# Reading a minibinder's interface with a GntR-type domain

The target is an HTH gntR-type domain-containing protein, and the binder is an 89-residue minibinder. Nothing here rests on a binding measurement: every structure and outcome is computed.

Target sequence: MEWEPDVPRWKQVYAVVEGRIADGTYPPGSQLPGVLAIQSEFGIAQMTARRVLTELRTAGLAQMHPGVGTFVSELPAQPK

Starting design: MSEEEIRRKAKNDAIHSMKDVIEYIKEYLEKLAKGEGDPKEAEIIIKDFEEAFKKAMAFMKKYPGDEEVEKHFKRFLEAFEIFIKKISQ

In silico complex, binder last:
């Protein structure tokens, strides 16, 4: 991945994953890659990968099921 | 890929890896001050520090004297020293 130098890496990875949700690569209700998978794919710190999933959950795009994983929400995020 | 581009990508990776760890240390210390420190997060930050340290050291060994990387490395070590001191209290 080509990084933009003045943008936090978690924001750049978030945009990629959000785009995959939007284009149906990760369909509603499907399981997202976990922390380790995100870390491996993008070559980022574990806390950065955790931040990506946390921010997706806060935005309403994903739901976390403890001990199971993080899943794409069945309902789209509300427009702001 | 040219040697200049290889160096630039390795430099950016080292610097951004260190900056990420510094940011997460800062955020963790804010939580710790509120009594909200999660020991599992501290363990993850330590592992992330080790990985960023390896990247920075590998870069500085291959490209010695890069003042920008050395400046970030100094700040990175200083942040981690504070972090370790605080989580040991």
């Amino acid at each position: 991945m080509e990084w933009e130098p003045d943008v936090p890496r978690w924001k750049q990875v978030y945009a990629v994953v959000e785009g995959r949700i939007a284009d149906g690569t990760y369909p509603p209700g499907s399981q997202l890659p976990g922390v380790l998978a995100i870390q491996s794919e993008f070559g980022i710190a574990q806390m950065t990968a955790r931040r990506v999933l946390t921010e997706l959950r806060t935005a309403g795009l994903a739901q976390m099921h403890p001990g199971v994983g993080t899943f794409v929400s069945e309902l789209p995020a509300q427009p702001k | 890929m040219s040697e200049e581009e290889i160096r630039r990508k390795a430099k950016n990776d080292a610097i951004h890896s260190m900056k990420d760890v510094i940011e997460y240390i800062k955020e963790y210390l804010e939580k710790l001050a509120k009594g909200e420190g999660d020991p599992k997060e501290a363990e993850i930050i330590i592992k992330d520090f080790e990985e960023a340290f390896k990247k920075a050291m590998a870069f500085m060994k291959k490209y010695p004297g890069d003042e920008e990387v050395e400046k970030h490395f100094k700040r990175f070590l200083e942040a981690f020293e504070i972090f370790i001191k605080k989580i040991s209290q």

The starting design meets the target with two helices. On helix 1, binder K9 and D13 form salt bridges with target E2 and R9, H16 rests against target P5 and R9, and D20 and Y24 hydrogen-bond to target T48. On helix 2, binder I44 and I45 cover target M47, while D48 hydrogen-bonds to the backbone of target Q46 and M47. Binder E27 and E41 pair with target R51 and R50.

Each mutant is compared with the parent sequence, the best design up to that point. Substitutions always refer to the binder.

## 1. E27W

What does E27W, on helix 1, do?

Result: Predicted binding is weaker. Tryptophan cannot keep the glutamate's salt bridge with target R51, which may be why the mutant has no reliable placement.

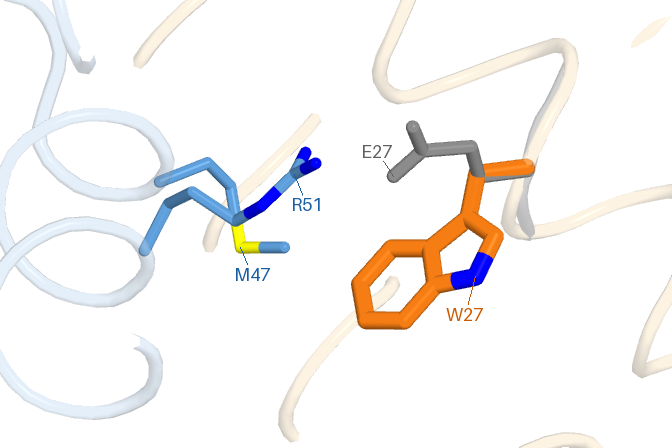
E27W, overlaid on the parent's pose, near target M47 and R51, with the old side chain gray, the new one orange and target residues blue. Throughout, dashed lines are the polar contacts of just the one model drawn; some don't hold up in repeat predictions, and the text doesn't count them.

## 2. D20Y and I44P

How do D20Y on helix 1 and I44P on helix 2 fare together?

Result: The pair is predicted to destabilize the complex greatly. In the parent, binder D20 hydrogen-bonds to target T48, and binder I44 lies against target Q46, M47 and R50. The mutant's position is uncertain. Tyrosine adds bulk and proline tends to break helices, so either could be responsible.

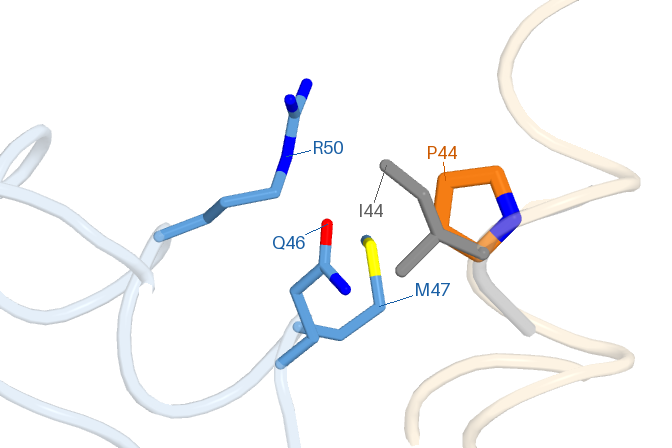
I44P, overlaid on the parent's pose, near target Q46, M47 and R50.

## 3. D48N

What follows from D48N, an acid-to-amide change on helix 2?

Result: Predicted binding is much weaker, and no dependable pose emerges. Aspartate hydrogen-bonds to the backbone of target Q46 and M47. Asparagine is nearly the same size, which suggests that the charged carboxylate, a strong acceptor for backbone NH groups, is what counts.

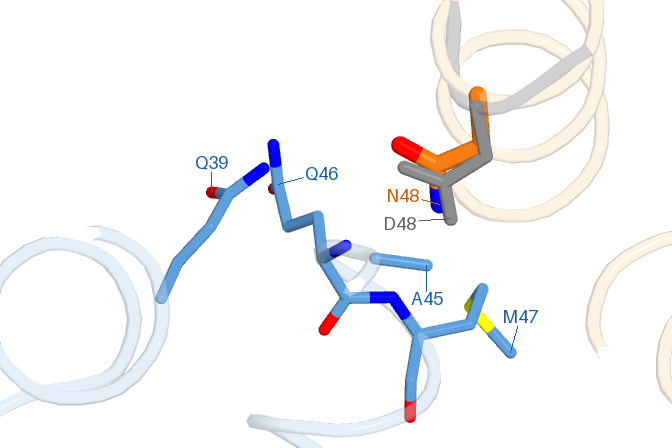
D48N, overlaid on the parent's pose, near target A45, Q46 and M47.

## 4. D20R and K55E

What happens when D20R and K55E reverse a charge on each helix?

Result: The combination is computed to be highly unfavorable, leaving the binding mode unresolved. Arginine replaces the binder's hydrogen-bond partner for target T48 and may repel target R9. Binder K55 only grazes target G43, but the two effects cannot be separated.

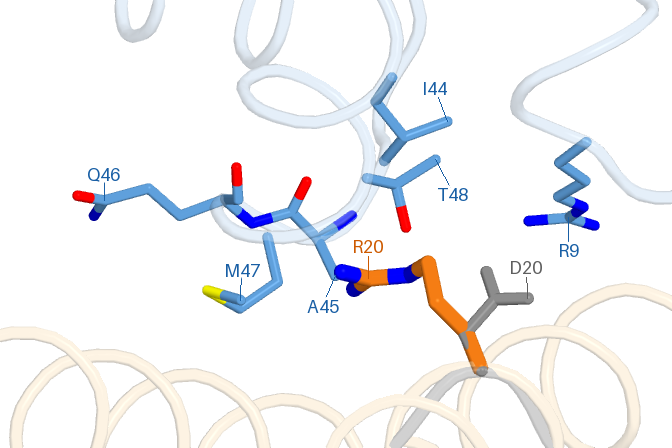
D20R, overlaid on the parent's pose, near target R9, A45 and T48.

## 5. E23P and Y24W

How does helix 1 respond to E23P with Y24W?

Result: The modelled interface deteriorates sharply, with no trustworthy arrangement of the chains. Binder E23 has no lasting target contact, though proline could distort its helix. Tryptophan lacks the hydroxyl of binder Y24, which lies on target M47 and hydrogen-bonds to T48. Either change may contribute.

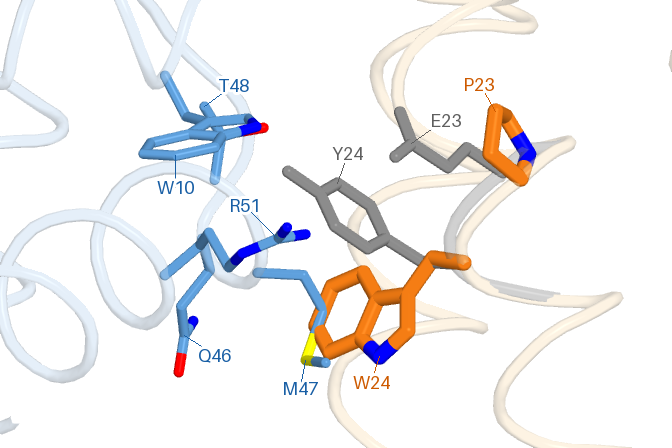
Y24W and E23P, overlaid on the parent's pose, near target M47, T48 and R51.

## 6. E27L and E41K

What comes of replacing two glutamates, through E27L and E41K?

Result: Predicted binding is far weaker, and the mutant cannot be placed reliably. The partners of target R51 and R50 both disappear, and lysine puts a positive charge near R50. Together, these changes plausibly spoil the charge match.

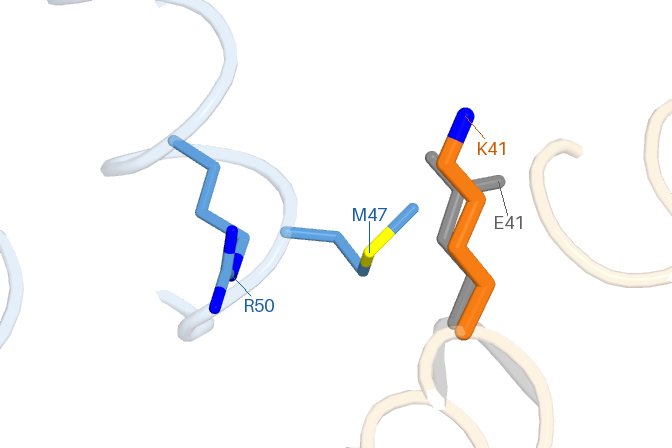
E41K near target M47 and R50.

## 7. K55F

What is the effect of K55F alone, on helix 2?

Result: It is predicted to destabilize the complex severely, and the pose becomes uncertain. The lysine merely brushes target G43, so its contacts do not explain the loss.

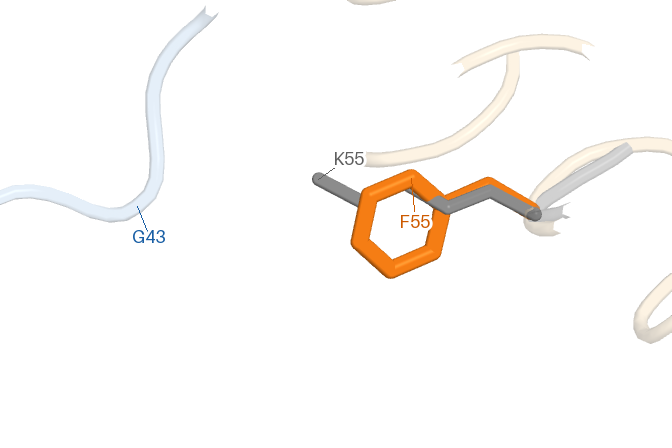
K55F, overlaid on the parent's pose, near target G43.

## 8. S17F

What happens when S17F enlarges a side chain on helix 1?

Result: The modelled interface improves. Serine scarcely reaches target R9, whereas phenylalanine settles against target I44 and A45. Covering this nonpolar stretch of loop seems to outweigh the loss of binder D20's hydrogen bond to target T48. S17F enters the parent sequence.

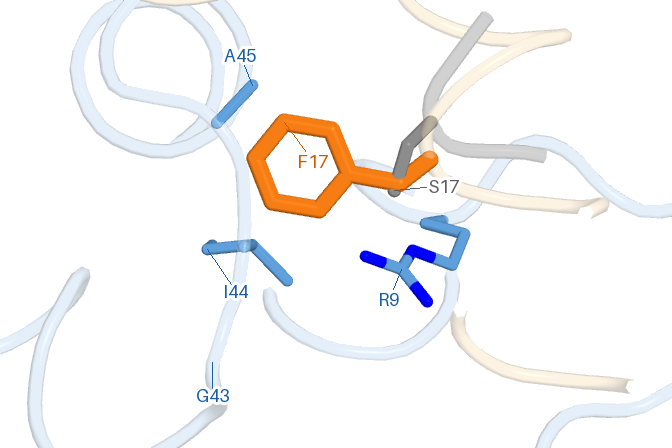
S17F near target R9, I44 and A45.

## 9. F17M

How does F17M compare at the same position?

Result: The substitution is computed to be unfavorable. Methionine makes only glancing contact with target A45, and a salt bridge between binder R8 and target E2 also goes. A broad, rigid ring probably fits this surface better than a flexible chain. F17 stays.

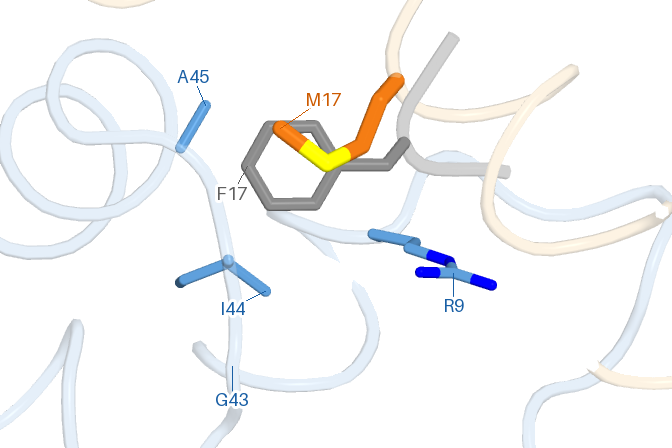
F17M near target R9, I44 and A45.

## 10. Y24N and E43L

What do Y24N on helix 1 and E43L on helix 2 do together?

Result: Predicted binding is much stronger. Asparagine still touches target M47 and hydrogen-bonds to T48, but gives up tyrosine's packing and backbone bond there. Binder position 43 makes no steady target contact before or after.

Elsewhere, binder H16 gains target W3, and binder D20 gains packing and a backbone hydrogen bond at target A45. Salt bridges from binder R8 and D13 to target E2 and R9 are lost. Helix 1 may have reseated, but neither substitution can be credited alone. Both are carried forward.

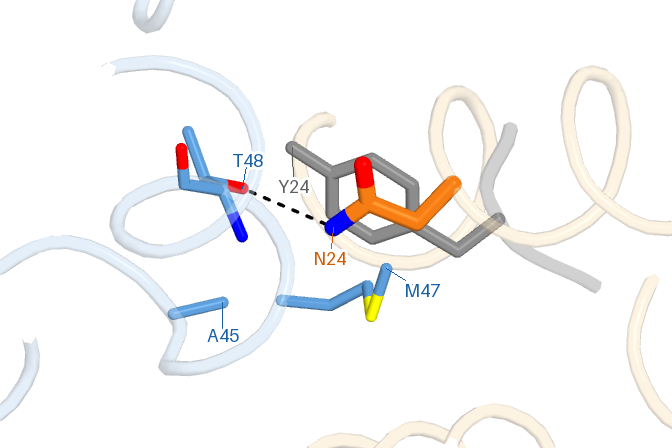
Y24N near target A45, M47 and T48.

## 11. E50L

How does another glutamate-to-leucine change on helix 2, E50L, fare?

Result: The modelled interface deteriorates greatly. Neither side chain holds a target contact, yet binder H16 loses target W3 and binder D20 no longer packs against target A45. The effect appears indirect, and its cause is unclear.

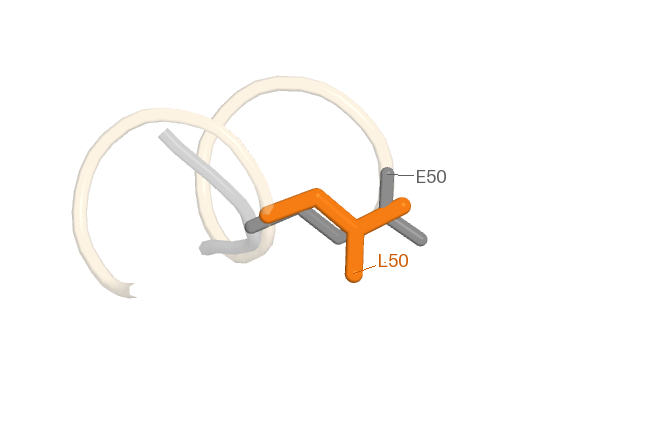
E50L, with no target residue close enough to be drawn.

## 12. N24H and D48Y

What if N24H and D48Y add a ring to each helix?

Result: The mutant is computed to be strongly unfavorable and has no credible pose. It replaces binder N24, which bonds to target T48, and the carboxylate that binds the backbone of target Q46 and M47. D48N makes the latter a suspect, but histidine's share is unknown.

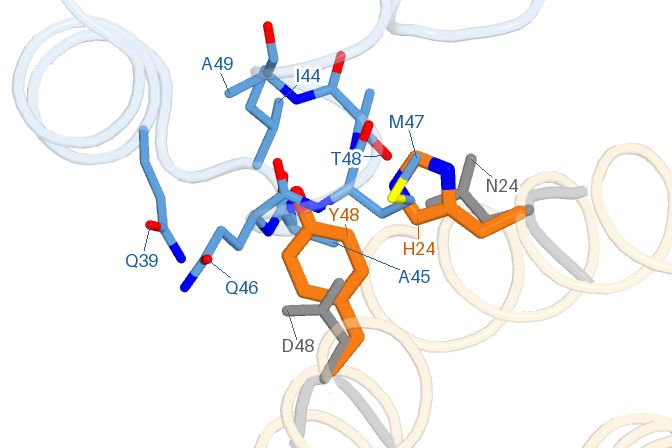
D48Y and N24H, overlaid on the parent's pose, near target Q46, M47 and T48.

## 13. D20N

What does D20N do on helix 1?

Result: Predicted binding weakens drastically, and the placement becomes unreliable. In this parent, the aspartate forms a salt bridge with target R9, hydrogen-bonds to the backbone of A45 and nestles against A45 and T48. Asparagine keeps the size but loses the charge, the likely cause.

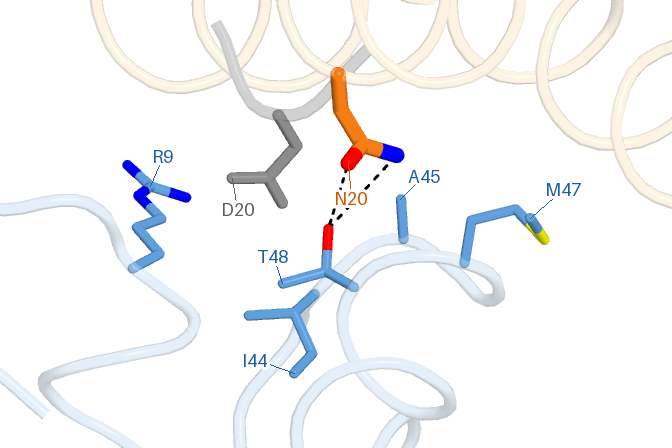
D20N near target R9, A45 and T48.

## 14. H16Y

How does H16Y, an exchange of rings on helix 1, turn out?

Result: It is predicted to stabilize the complex. Histidine lies against target W3 and R9, and tyrosine keeps both while adding P5. Aromatic rings stack well on proline, which may explain the gain. H16Y joins the parent sequence.

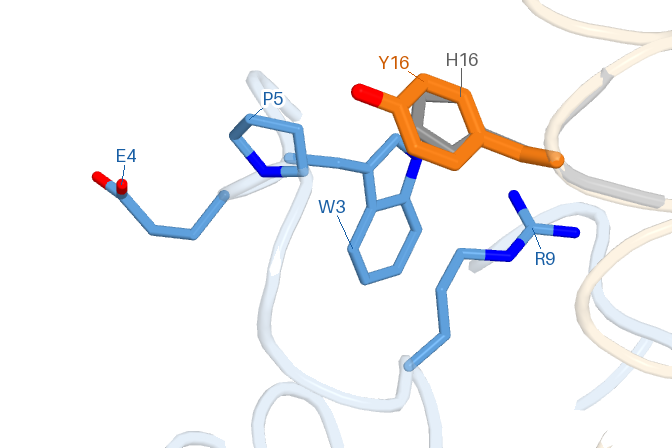
H16Y near target W3, P5 and R9.

## 15. D48Y

What does D48Y do by itself?

Result: Predicted binding is far weaker, with no convincing pose. This substitution therefore needs no help from N24H to disrupt the modelled complex. Like asparagine, tyrosine lacks the charged group that appears to anchor the binder to the backbone of target Q46 and M47.

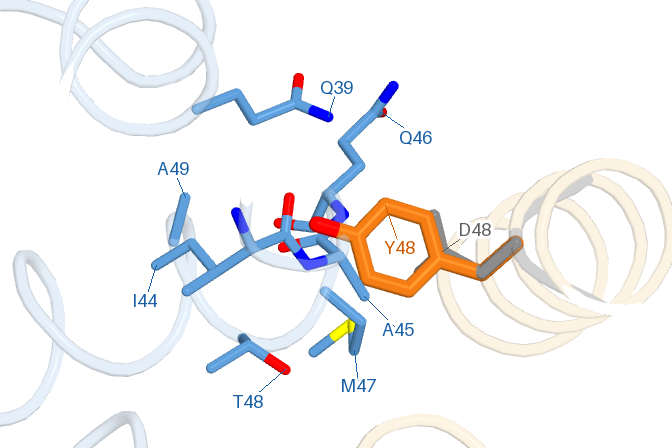
D48Y, overlaid on the parent's pose, near target A45, Q46 and M47.

## 16. I45V

What follows when I45V trims a methyl group from helix 2?

Result: Predicted binding is essentially unchanged. Isoleucine rests on target M47 and valine only skims it, so close packing from this position seems dispensable. The parent keeps I45.

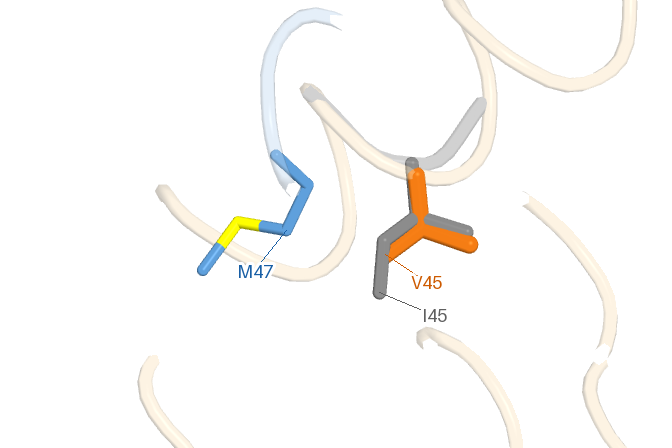
I45V near target M47.

## The design overall

The best design carries H16Y, S17F, Y24N and E43L. Its interface is modelled with confidence, and its predicted binding is much stronger than the starting design's.

Final sequence: MSEEEIRRKAKNDAIYFMKDVIENIKEYLEKLAKGEGDPKEALIIIKDFEEAFKKAMAFMKKYPGDEEVEKHFKRFLEAFEIFIKKISQ

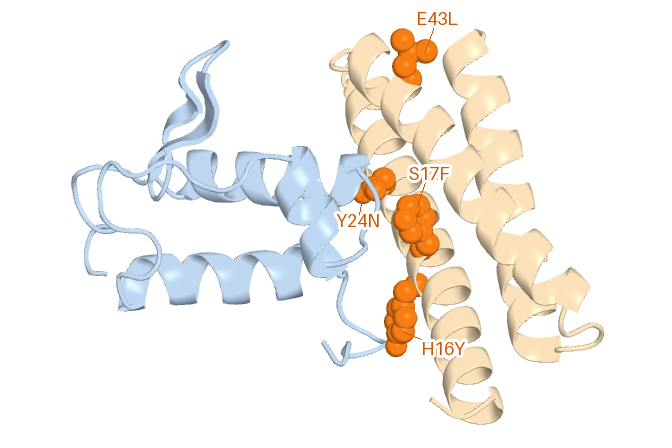
The whole final complex, with the target pale blue, the binder pale orange and side chains that differ from the start as orange spheres.

## What this target wants

The predictions favor aspartates at binder positions 20 and 48. The first meets target R9 and the A45 backbone, and the second the backbone of target Q46 and M47. Even asparagine is a poor replacement for either.

They also favor aromatic rings on helix 1: tyrosine at 16 against target W3, P5 and R9, and phenylalanine at 17 against target I44 and A45. A small polar asparagine at 24 suits target T48, though it is tested only alongside leucine at 43. Binder I44 and I45 supply nonpolar cover for target M47, with valine tolerated at 45. Glutamates at 27 and 41 complement target R51 and R50, although 41 is never changed alone.

The predictions argue against removing these acids and, less certainly, against prolines within the helices. They also discourage E50L and K55F, reminders that a position with little or no target contact is not necessarily free to change.